User: The target is a nonstructural protein from unclassified Microviridae.

Target sequence: MKHVVCAVRDSAMGAYMRPFFVPSTGMAVRSFSDEVNRKGEDNAIASHPEDYEIWHVADFDDVSGAFVSPDVGCVRLARAKDLVKEAL

Starting nanobody, numbered sequentially like the target: QVQLQESGGGLVQPGGSLRLSCAASGSITSNYSVGWYRQAPGKQREPVAISEWLGKLIYAEPVKGRFTISRDNAQNKVYLQMNSLKPEDTAVYYCWLLRVLTGRESWGQGTQVTVSS

A model of the two together, with the target as the first chain:
């Protein structure tokens, strides 16, 4: 069975944060969108949405024990700046 | 930064129960894994019970069936119900939080649990 692995990328630093398992890429985008729009302190993603992206970086095959890159390479799923909800 | 404060520790007889509480200074969301670790004197800190961000509950084998973790995201609280306590459960218990999307951890100061006659 393949397990989806995603990571947030800090494009200003050019680096990926700690990867995490998630049931689907759609769930990863939803969780990322929630974090982008979370009110409160200590939220670099919400404070600087121009610098953060959510990526699909691998699949983990639980039969072979291998992390496998997506066929087309790492895939940017969304940019934080495109997920910011306008407040009125 | 999220700050964590434990309470509910104390002295209890074998077979007794305690409920630990952890209060978070900021919002606990579905993007956080939360849990409890413990450290006995002279030993390494070890995981006890984890409520992962997607709802999975993980218990260390020695506590399985006796301890129950729960979380109240609306009140920013995490609980550990400890039943059928044994002397080997004696330790300092630490609240733990992981921001899944960034990998950042937060730890509480710890609360002492002592199980002895």
């Amino acid at each position: 069975m393949k397990h989806v692995v995603c990571a947030v990328r800090d494009s200003a630093m050019g680096a990926y944060m700690r990867p995490f398992f998630v049931p689907s890429t759609g769930m990863a985008v939803r969780s990322f969108s929630d974090e982008v729009n979370r009110k409160g302190e200590d939220n670099a993603i919400a404070s600087h949405p121009e610098d953060y992206e959510i990526w699909h970086v691998a699949d983990f095959d639980d039969v072979s024990g291998a992390f496998v890159s997506p066929d087309v390479g790492c895939v940017r799923l969304a940019r934080a700046k495109d997920l910011v909800k306008e407040a009125l | 930064q999220v700050q964590l404060q434990e309470s509910g520790g104390g002295l209890v007889q074998p077979g007794g129960s305690l409920r630990l509480s952890c209060a978070a200074s900021g919002s606990i969301t579905s993007n956080y894994s939360v849990g409890w670790y413990r450290q006995a004197p002279g030993k390494q800190r070890e995981p006890v019970a984890i409520s992962e961000w997607l709802g999975k509950l993980i218990y260390a084998e020695p506590v399985k069936g006796r301890f129950t973790i729960s979380r109240d995201n609306a009140q920013n609280k995490v609980y550990l119900q400890m039943n059928s306590l044994k002397p080997e459960d004696t330790a300092v218990y630490y609240c733990w939080l992981l921001r899944v999307l960034t990998g950042r951890e937060s730890w509480g100061q710890g609360t002492q649990v002592t199980v002895s006659s």

Advisor: All structures and binding changes here are computed predictions, not measurements.

User: What happens if the nanobody takes L to A at position 54 and R to Y at position 99?

Advisor: That design is far inferior to the start by the score. Originally, L54 in CDR2 rests against target P23, while R99 in CDR3 forms a salt bridge with target D42, despite the like charge of target R38 nearby. The swaps shorten a hydrophobic side chain and remove a positive charge. No reliable binding arrangement emerges, and either swap could be responsible.

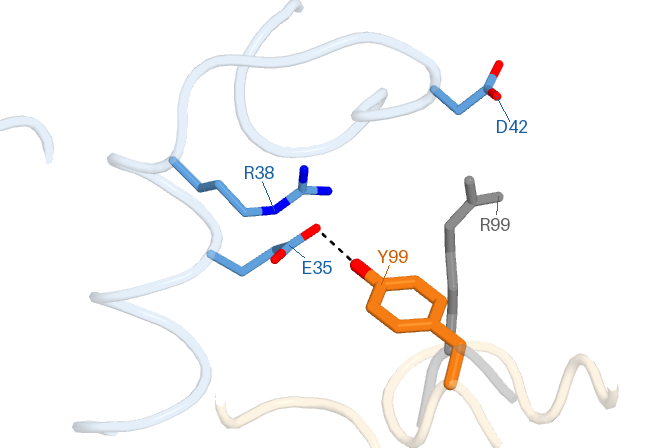
R to Y at position 99 near target E35, R38 and D42, with the old side chain gray, the new one orange and target residues blue. Each close-up shows one of several predicted models, with close polar atoms joined by dashes; the text follows the consensus of the predictions, so the two can differ.

User: How about I to E at position 58 with T to I at position 102?

Advisor: By the score this is superior, and it becomes the current lead. Position 58 in CDR2 has no lasting contact with the target either way, and position 102 in CDR3 lies against target M17 both before and after. Isoleucine may suit methionine's nonpolar side chain, but the contacts do not explain the gain or show which swap supplies it.

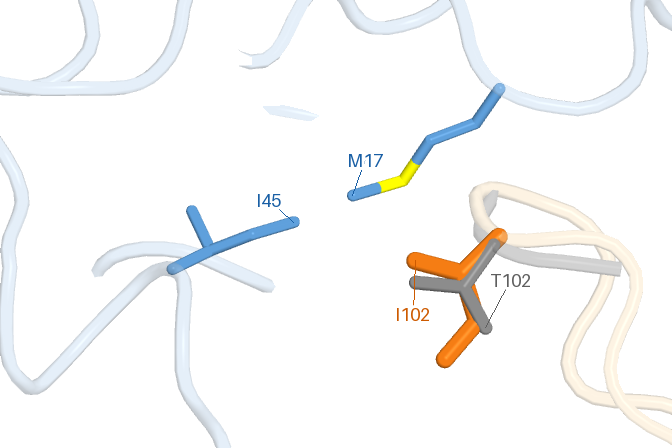
T to I at position 102, with target M17 and I45.

User: Suppose the current lead gets L to R at position 54 and G to S at position 103.

Advisor: It comes out far inferior, with no dependable placement on the target. A long, charged side chain replaces the leucine against target P23, and CDR3 loses a flexible glycine that only grazes target R18. Either change might upset the fit.

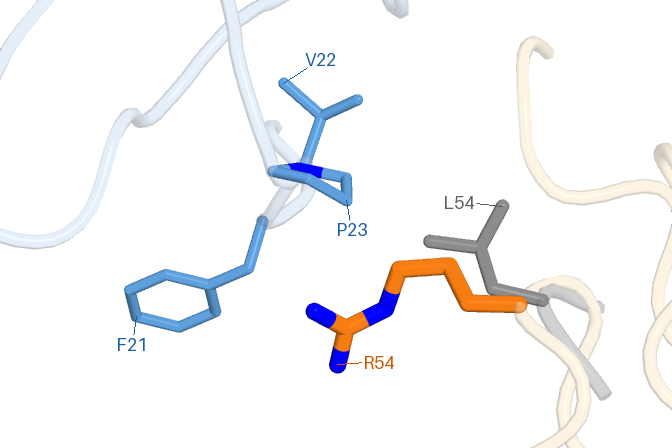
L to R at position 54, with target F21, V22 and P23.

User: And L to D at position 98 alone?

Advisor: This design is superior by the score and takes over as the current lead. In CDR3, L98 only brushes target R18, whereas D98 forms a salt bridge with it. That charge pairing apparently outweighs losses elsewhere: binder Y32 gives up its hydrogen bond to target R38, and binder L101 loses contact with target V8 and F32.

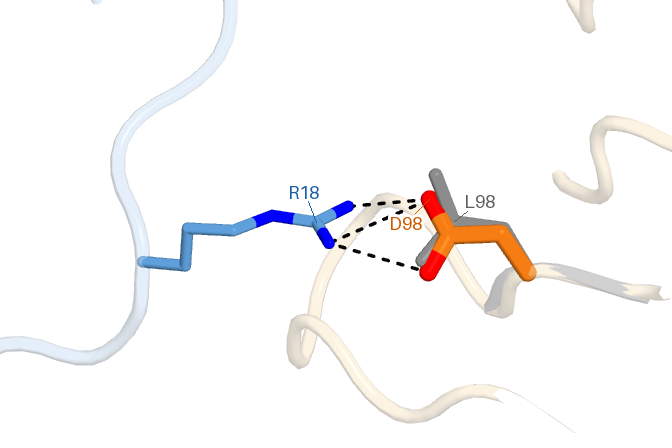
L to D at position 98, with target R18.

User: What about L to I at position 101 plus G to S at position 103?

Advisor: The score rates it far inferior to the current lead. L101 in CDR3 sits against target F20 and E35, while I101 meets target F20, S31 and F32. S103 contacts and hydrogen-bonds to target R18, and binder Y32 regains its bond to target R38. However, binder R104 loses its salt bridge with target D42. The loop may be shifting unfavorably, though neither swap can be singled out.

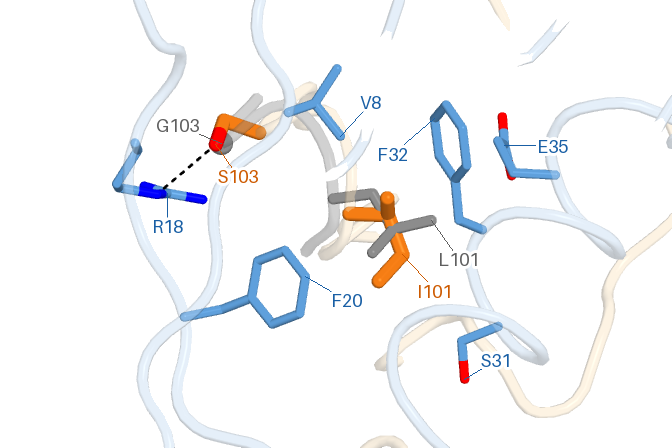
L to I at position 101 and G to S at position 103, with target V8, R18, F20, S31, F32 and E35.

User: How does N to Q at position 31 fare with G to E at position 103?

Advisor: Far inferior by the score. In the current lead, N31 of CDR1 nestles against target S31 and hydrogen-bonds to it, backbone included. Glutamine's longer reach could spoil that geometry, or glutamate could strain the loop at 103. The predicted complex is too uncertain to show new contacts.

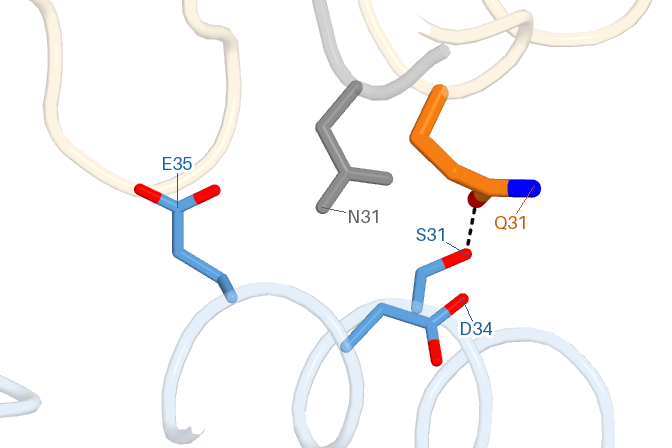
N to Q at position 31, with target S31, D34 and E35.

User: Take N to R at position 31 and G to Y at position 103.

Advisor: The result is far inferior, and the nanobody has no convincing position. Arginine might seem suited to the acidic target D34 and E35, but it is much longer than the asparagine bonded to target S31. Tyrosine also adds bulk beside target R18, so the cause is unresolved.

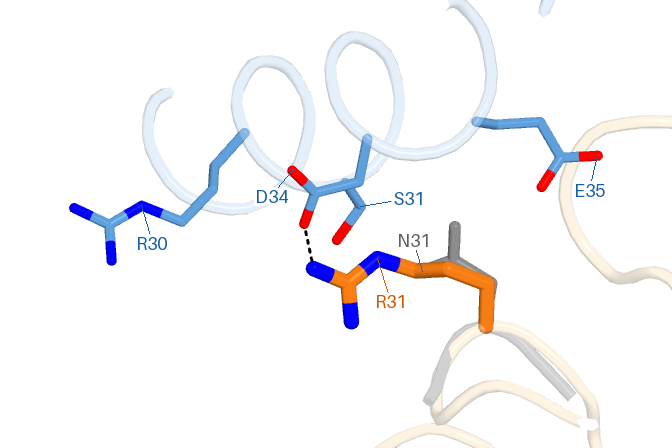
N to R at position 31, with target R30, S31, D34 and E35.

User: What do L to I at position 54 and L to Y at position 101 do?

Advisor: Together they make a far inferior design by the score. The original leucines cover target P23 and target F20 and E35, respectively. Isoleucine branches closer to the backbone and tyrosine is larger, so either could fit poorly, but there is no trustworthy complex to check.

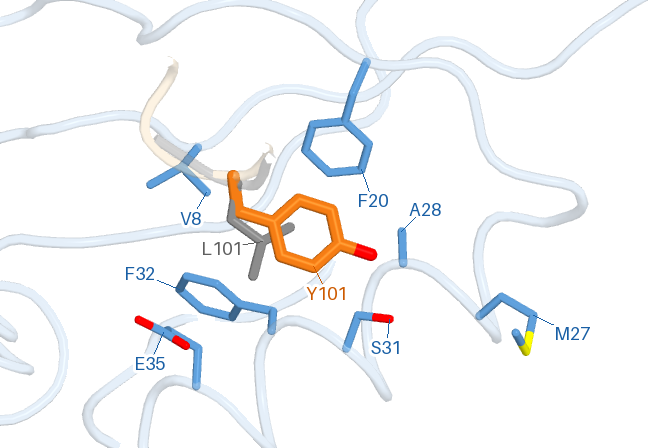
L to Y at position 101, overlaid on the earlier design's pose, with target V8, F20, M27, A28, S31, F32 and E35.

User: Next is T to D at position 29, with I to T at position 102.

Advisor: This one is inferior to the current lead. T29 in CDR1 lies against target R38, but D29 hardly reaches it, so the opposite charges yield no salt bridge. T102 keeps the contact with target M17, and binder L101 recovers target V8 and F32. The weaker contact at 29 is a plausible cost, though it is not tested alone.

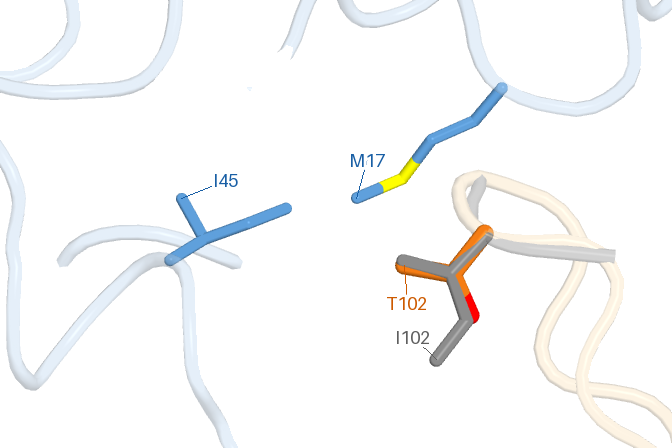
I to T at position 102, with target M17 and I45.

User: And D to G at position 98 alongside G to R at position 103?

Advisor: By the score it is far inferior, and no clear docking emerges. Glycine removes the aspartate paired with target R18, while arginine brings a like charge close to that same residue. Both could plausibly hurt.

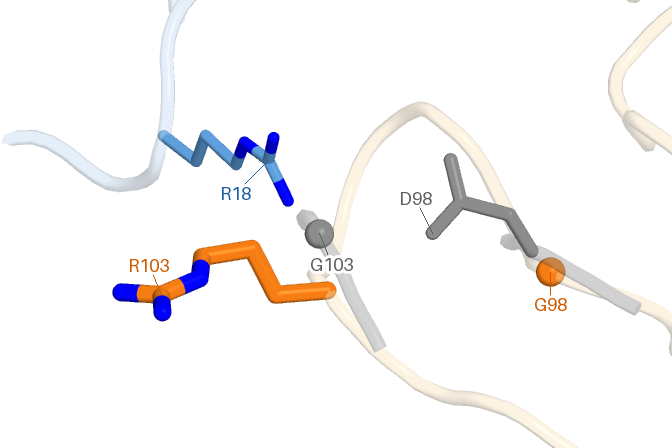
G to R at position 103 and D to G at position 98, with target R18.

User: What does W to L at position 53 do by itself?

Advisor: It leaves the design far inferior. W53 in CDR2 lies against target F20 and V22, whereas leucine makes only glancing contact with target F21, V22 and S31. Binder L54 picks up target M27, but that does not compensate. This hydrophobic patch seems to need tryptophan's broad ring.

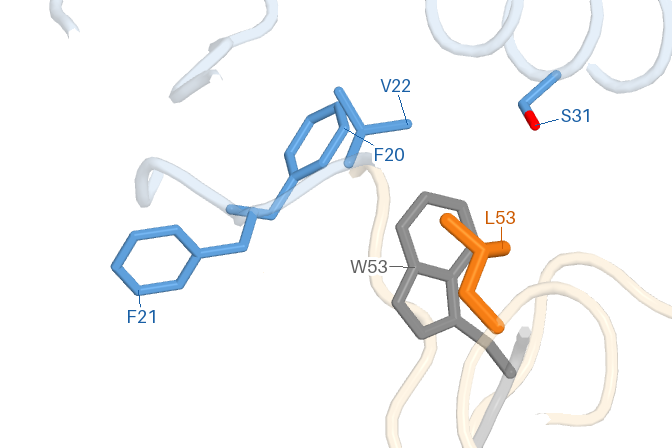
W to L at position 53, with target F20, F21, V22 and S31.

User: And N to Y at position 31 by itself?

Advisor: The score puts it far inferior to the current lead. Tyrosine still touches target S31, and it contacts and hydrogen-bonds to target D34. But asparagine's hydrogen bonds to target S31 disappear, as does the salt bridge from binder R104 to target D42. A short polar group against this helix appears to be worth more than extra reach.

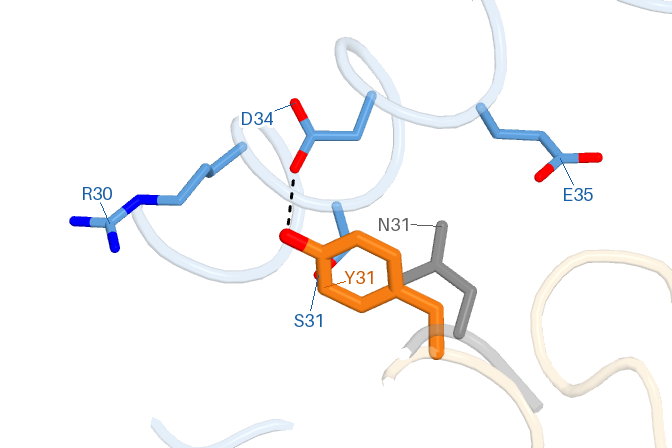
N to Y at position 31, with target R30, S31, D34 and E35.

User: How about Y to V at position 32 with I to T at position 102?

Advisor: This design is superior by the score, making it the current lead. Y32 in CDR1 only skims target R38, V32 has no persistent target contact, and T102 stays against target M17. Elsewhere, binder N31 gains a hydrogen bond to target E35, the binder V100 backbone bonds to target R18, and binder L101 reaches target V8. Binder R99 loses a salt bridge with target E35 and a hydrogen bond to the target D42 backbone. The smaller valine may let the loops settle differently, but the credit belongs to the pair.

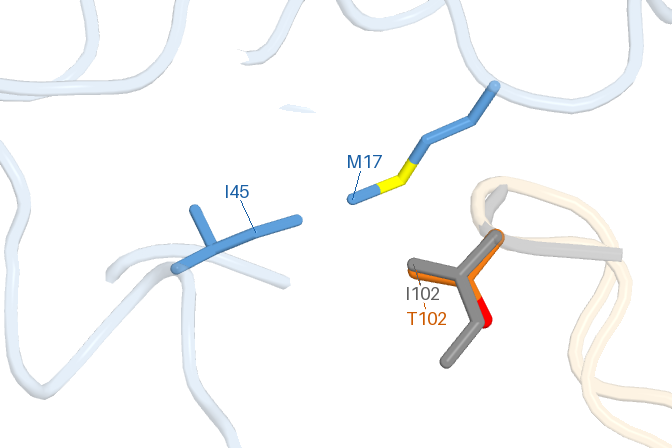
I to T at position 102, with target M17 and I45.

User: What if that design takes W to L at position 53 and G to E at position 103?

Advisor: It is far inferior, with no credible bound arrangement. Removing the ring from target F20 and V22 is already costly alone, so whatever glutamate does near target R18, it offers no rescue.

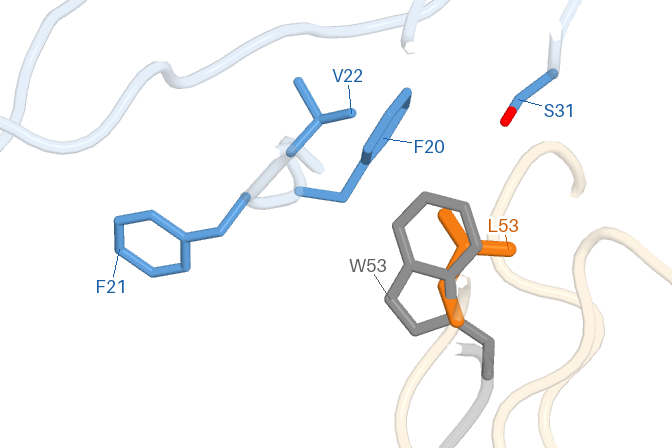
W to L at position 53, with target F20, F21, V22 and S31.

User: Consider S to A at position 33 and D to L at position 98.

Advisor: By the score, that is inferior to the current lead. Position 33 in CDR1 makes no stable target contact with either residue. Leucine at 98 trades the salt bridge with target R18 for a faint touch, and the binder V100 backbone loses its bond to R18 too. This agrees with the gain from aspartate alone, although alanine may contribute.

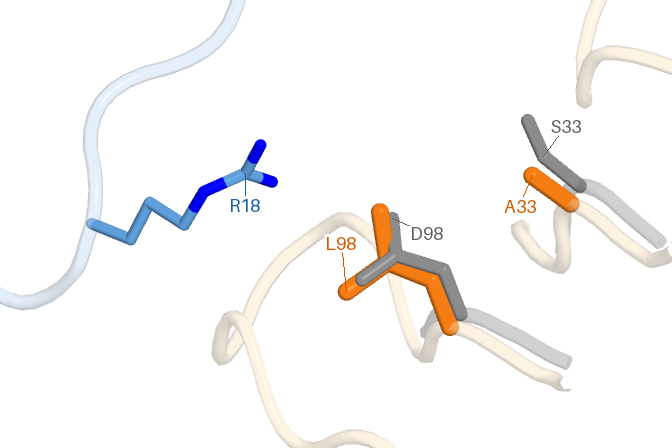
D to L at position 98 and S to A at position 33, with target R18.

User: What comes of N to F at position 31 and R to S at position 99?

Advisor: A far inferior design by the score. Phenylalanine contacts target F20, S31, F32 and E35 but cannot keep asparagine's hydrogen bonds to S31 and E35. Binder L101 loses target S31, F32 and E35, suggesting that the ring displaces it. Serine at 99 removes the like charge near target R38, and the backbones of binder S99 and L101 bond to target R18, yet these gains fall short.

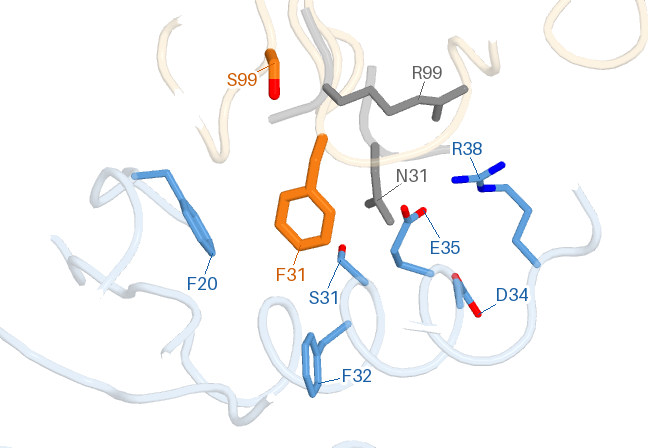
N to F at position 31 and R to S at position 99, with target F20, S31, F32, D34, E35 and R38.

User: What about G to F at position 103 alone?

Advisor: That swap makes the design far inferior. The ring lies against target R18, which glycine scarcely touches, and binder T102 gains target I45, while binder L101 loses target E35. The contacts hardly explain so large a drop. Since every design replacing G103 fares badly, the loop may need glycine's backbone freedom.

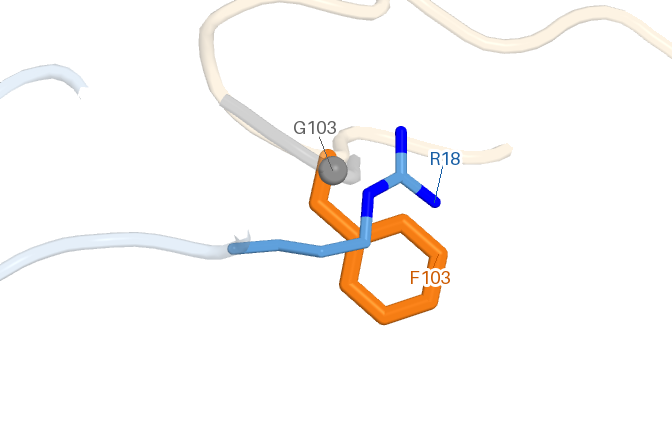
G to F at position 103, with target R18.

User: And N to L at position 31 with G to Y at position 103?

Advisor: Far inferior by the score, with the complex left uncertain. Leucine is close to asparagine in size but cannot form its side-chain hydrogen bonds to target S31 and E35. Tyrosine again puts a ring in place of the glycine, so both swaps are suspect.

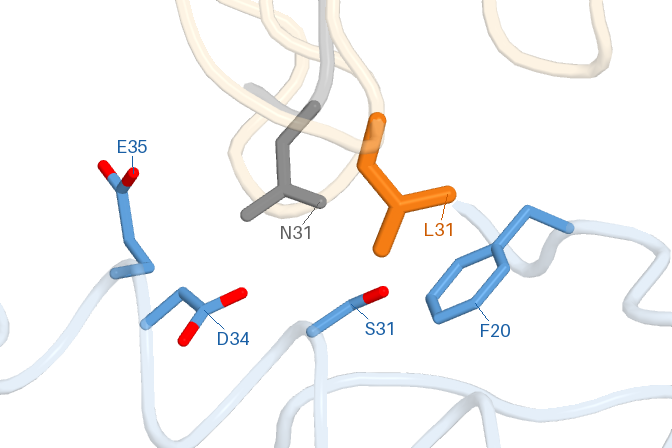
N to L at position 31, with target F20, S31, D34 and E35.

User: Which design is best overall?

Advisor: The current lead, which carries Y to V at position 32, I to E at position 58 and L to D at position 98, with threonine restored at 102. It is far superior to the start by the score, and its interface is predicted with confidence.

Its sequence is: QVQLQESGGGLVQPGGSLRLSCAASGSITSNVSVGWYRQAPGKQREPVAISEWLGKLEYAEPVKGRFTISRDNAQNKVYLQMNSLKPEDTAVYYCWLDRVLTGRESWGQGTQVTVSS

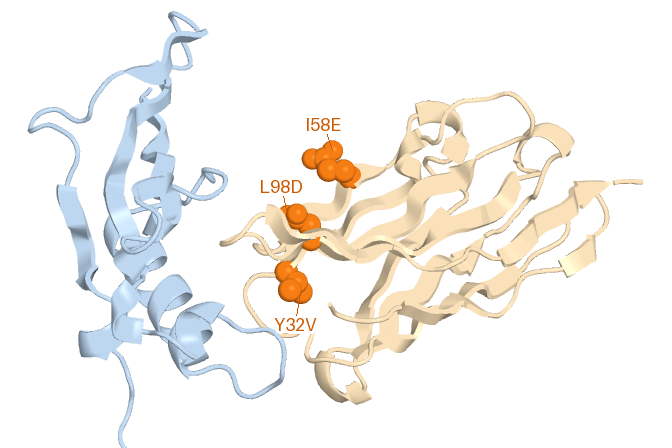
The whole final complex, with the target pale blue, the binder pale orange and side chains that differ from the start as orange spheres.

User: What does this target want from a binder?

Advisor: The predictions favor hydrophobic cover around target F20, supported by well-placed polar contacts. The clearest preferences, each backed by a single swap, are a broad aromatic ring at binder 53 against target F20 and V22, an aspartate at 98 paired with target R18, a short amide at 31 bonding to target S31 and E35, and glycine at 103.

The modelled interface also uses binder L101 against target V8, F20, S31, F32 and E35, V100 against target F20 and R18, L54 against target P23, T102 against target M17, and Q1 against target D42. Both leucines look worth keeping, although they are only changed alongside other swaps. Binder V32 and E58 come with superior designs but make no steady target contact, and their individual value is unknown.

The predictions argue against shrinking the ring at 53, removing the acid at 98, placing larger or nonpolar residues at 31, or adding a side chain at 103, even when the replacement makes new contacts.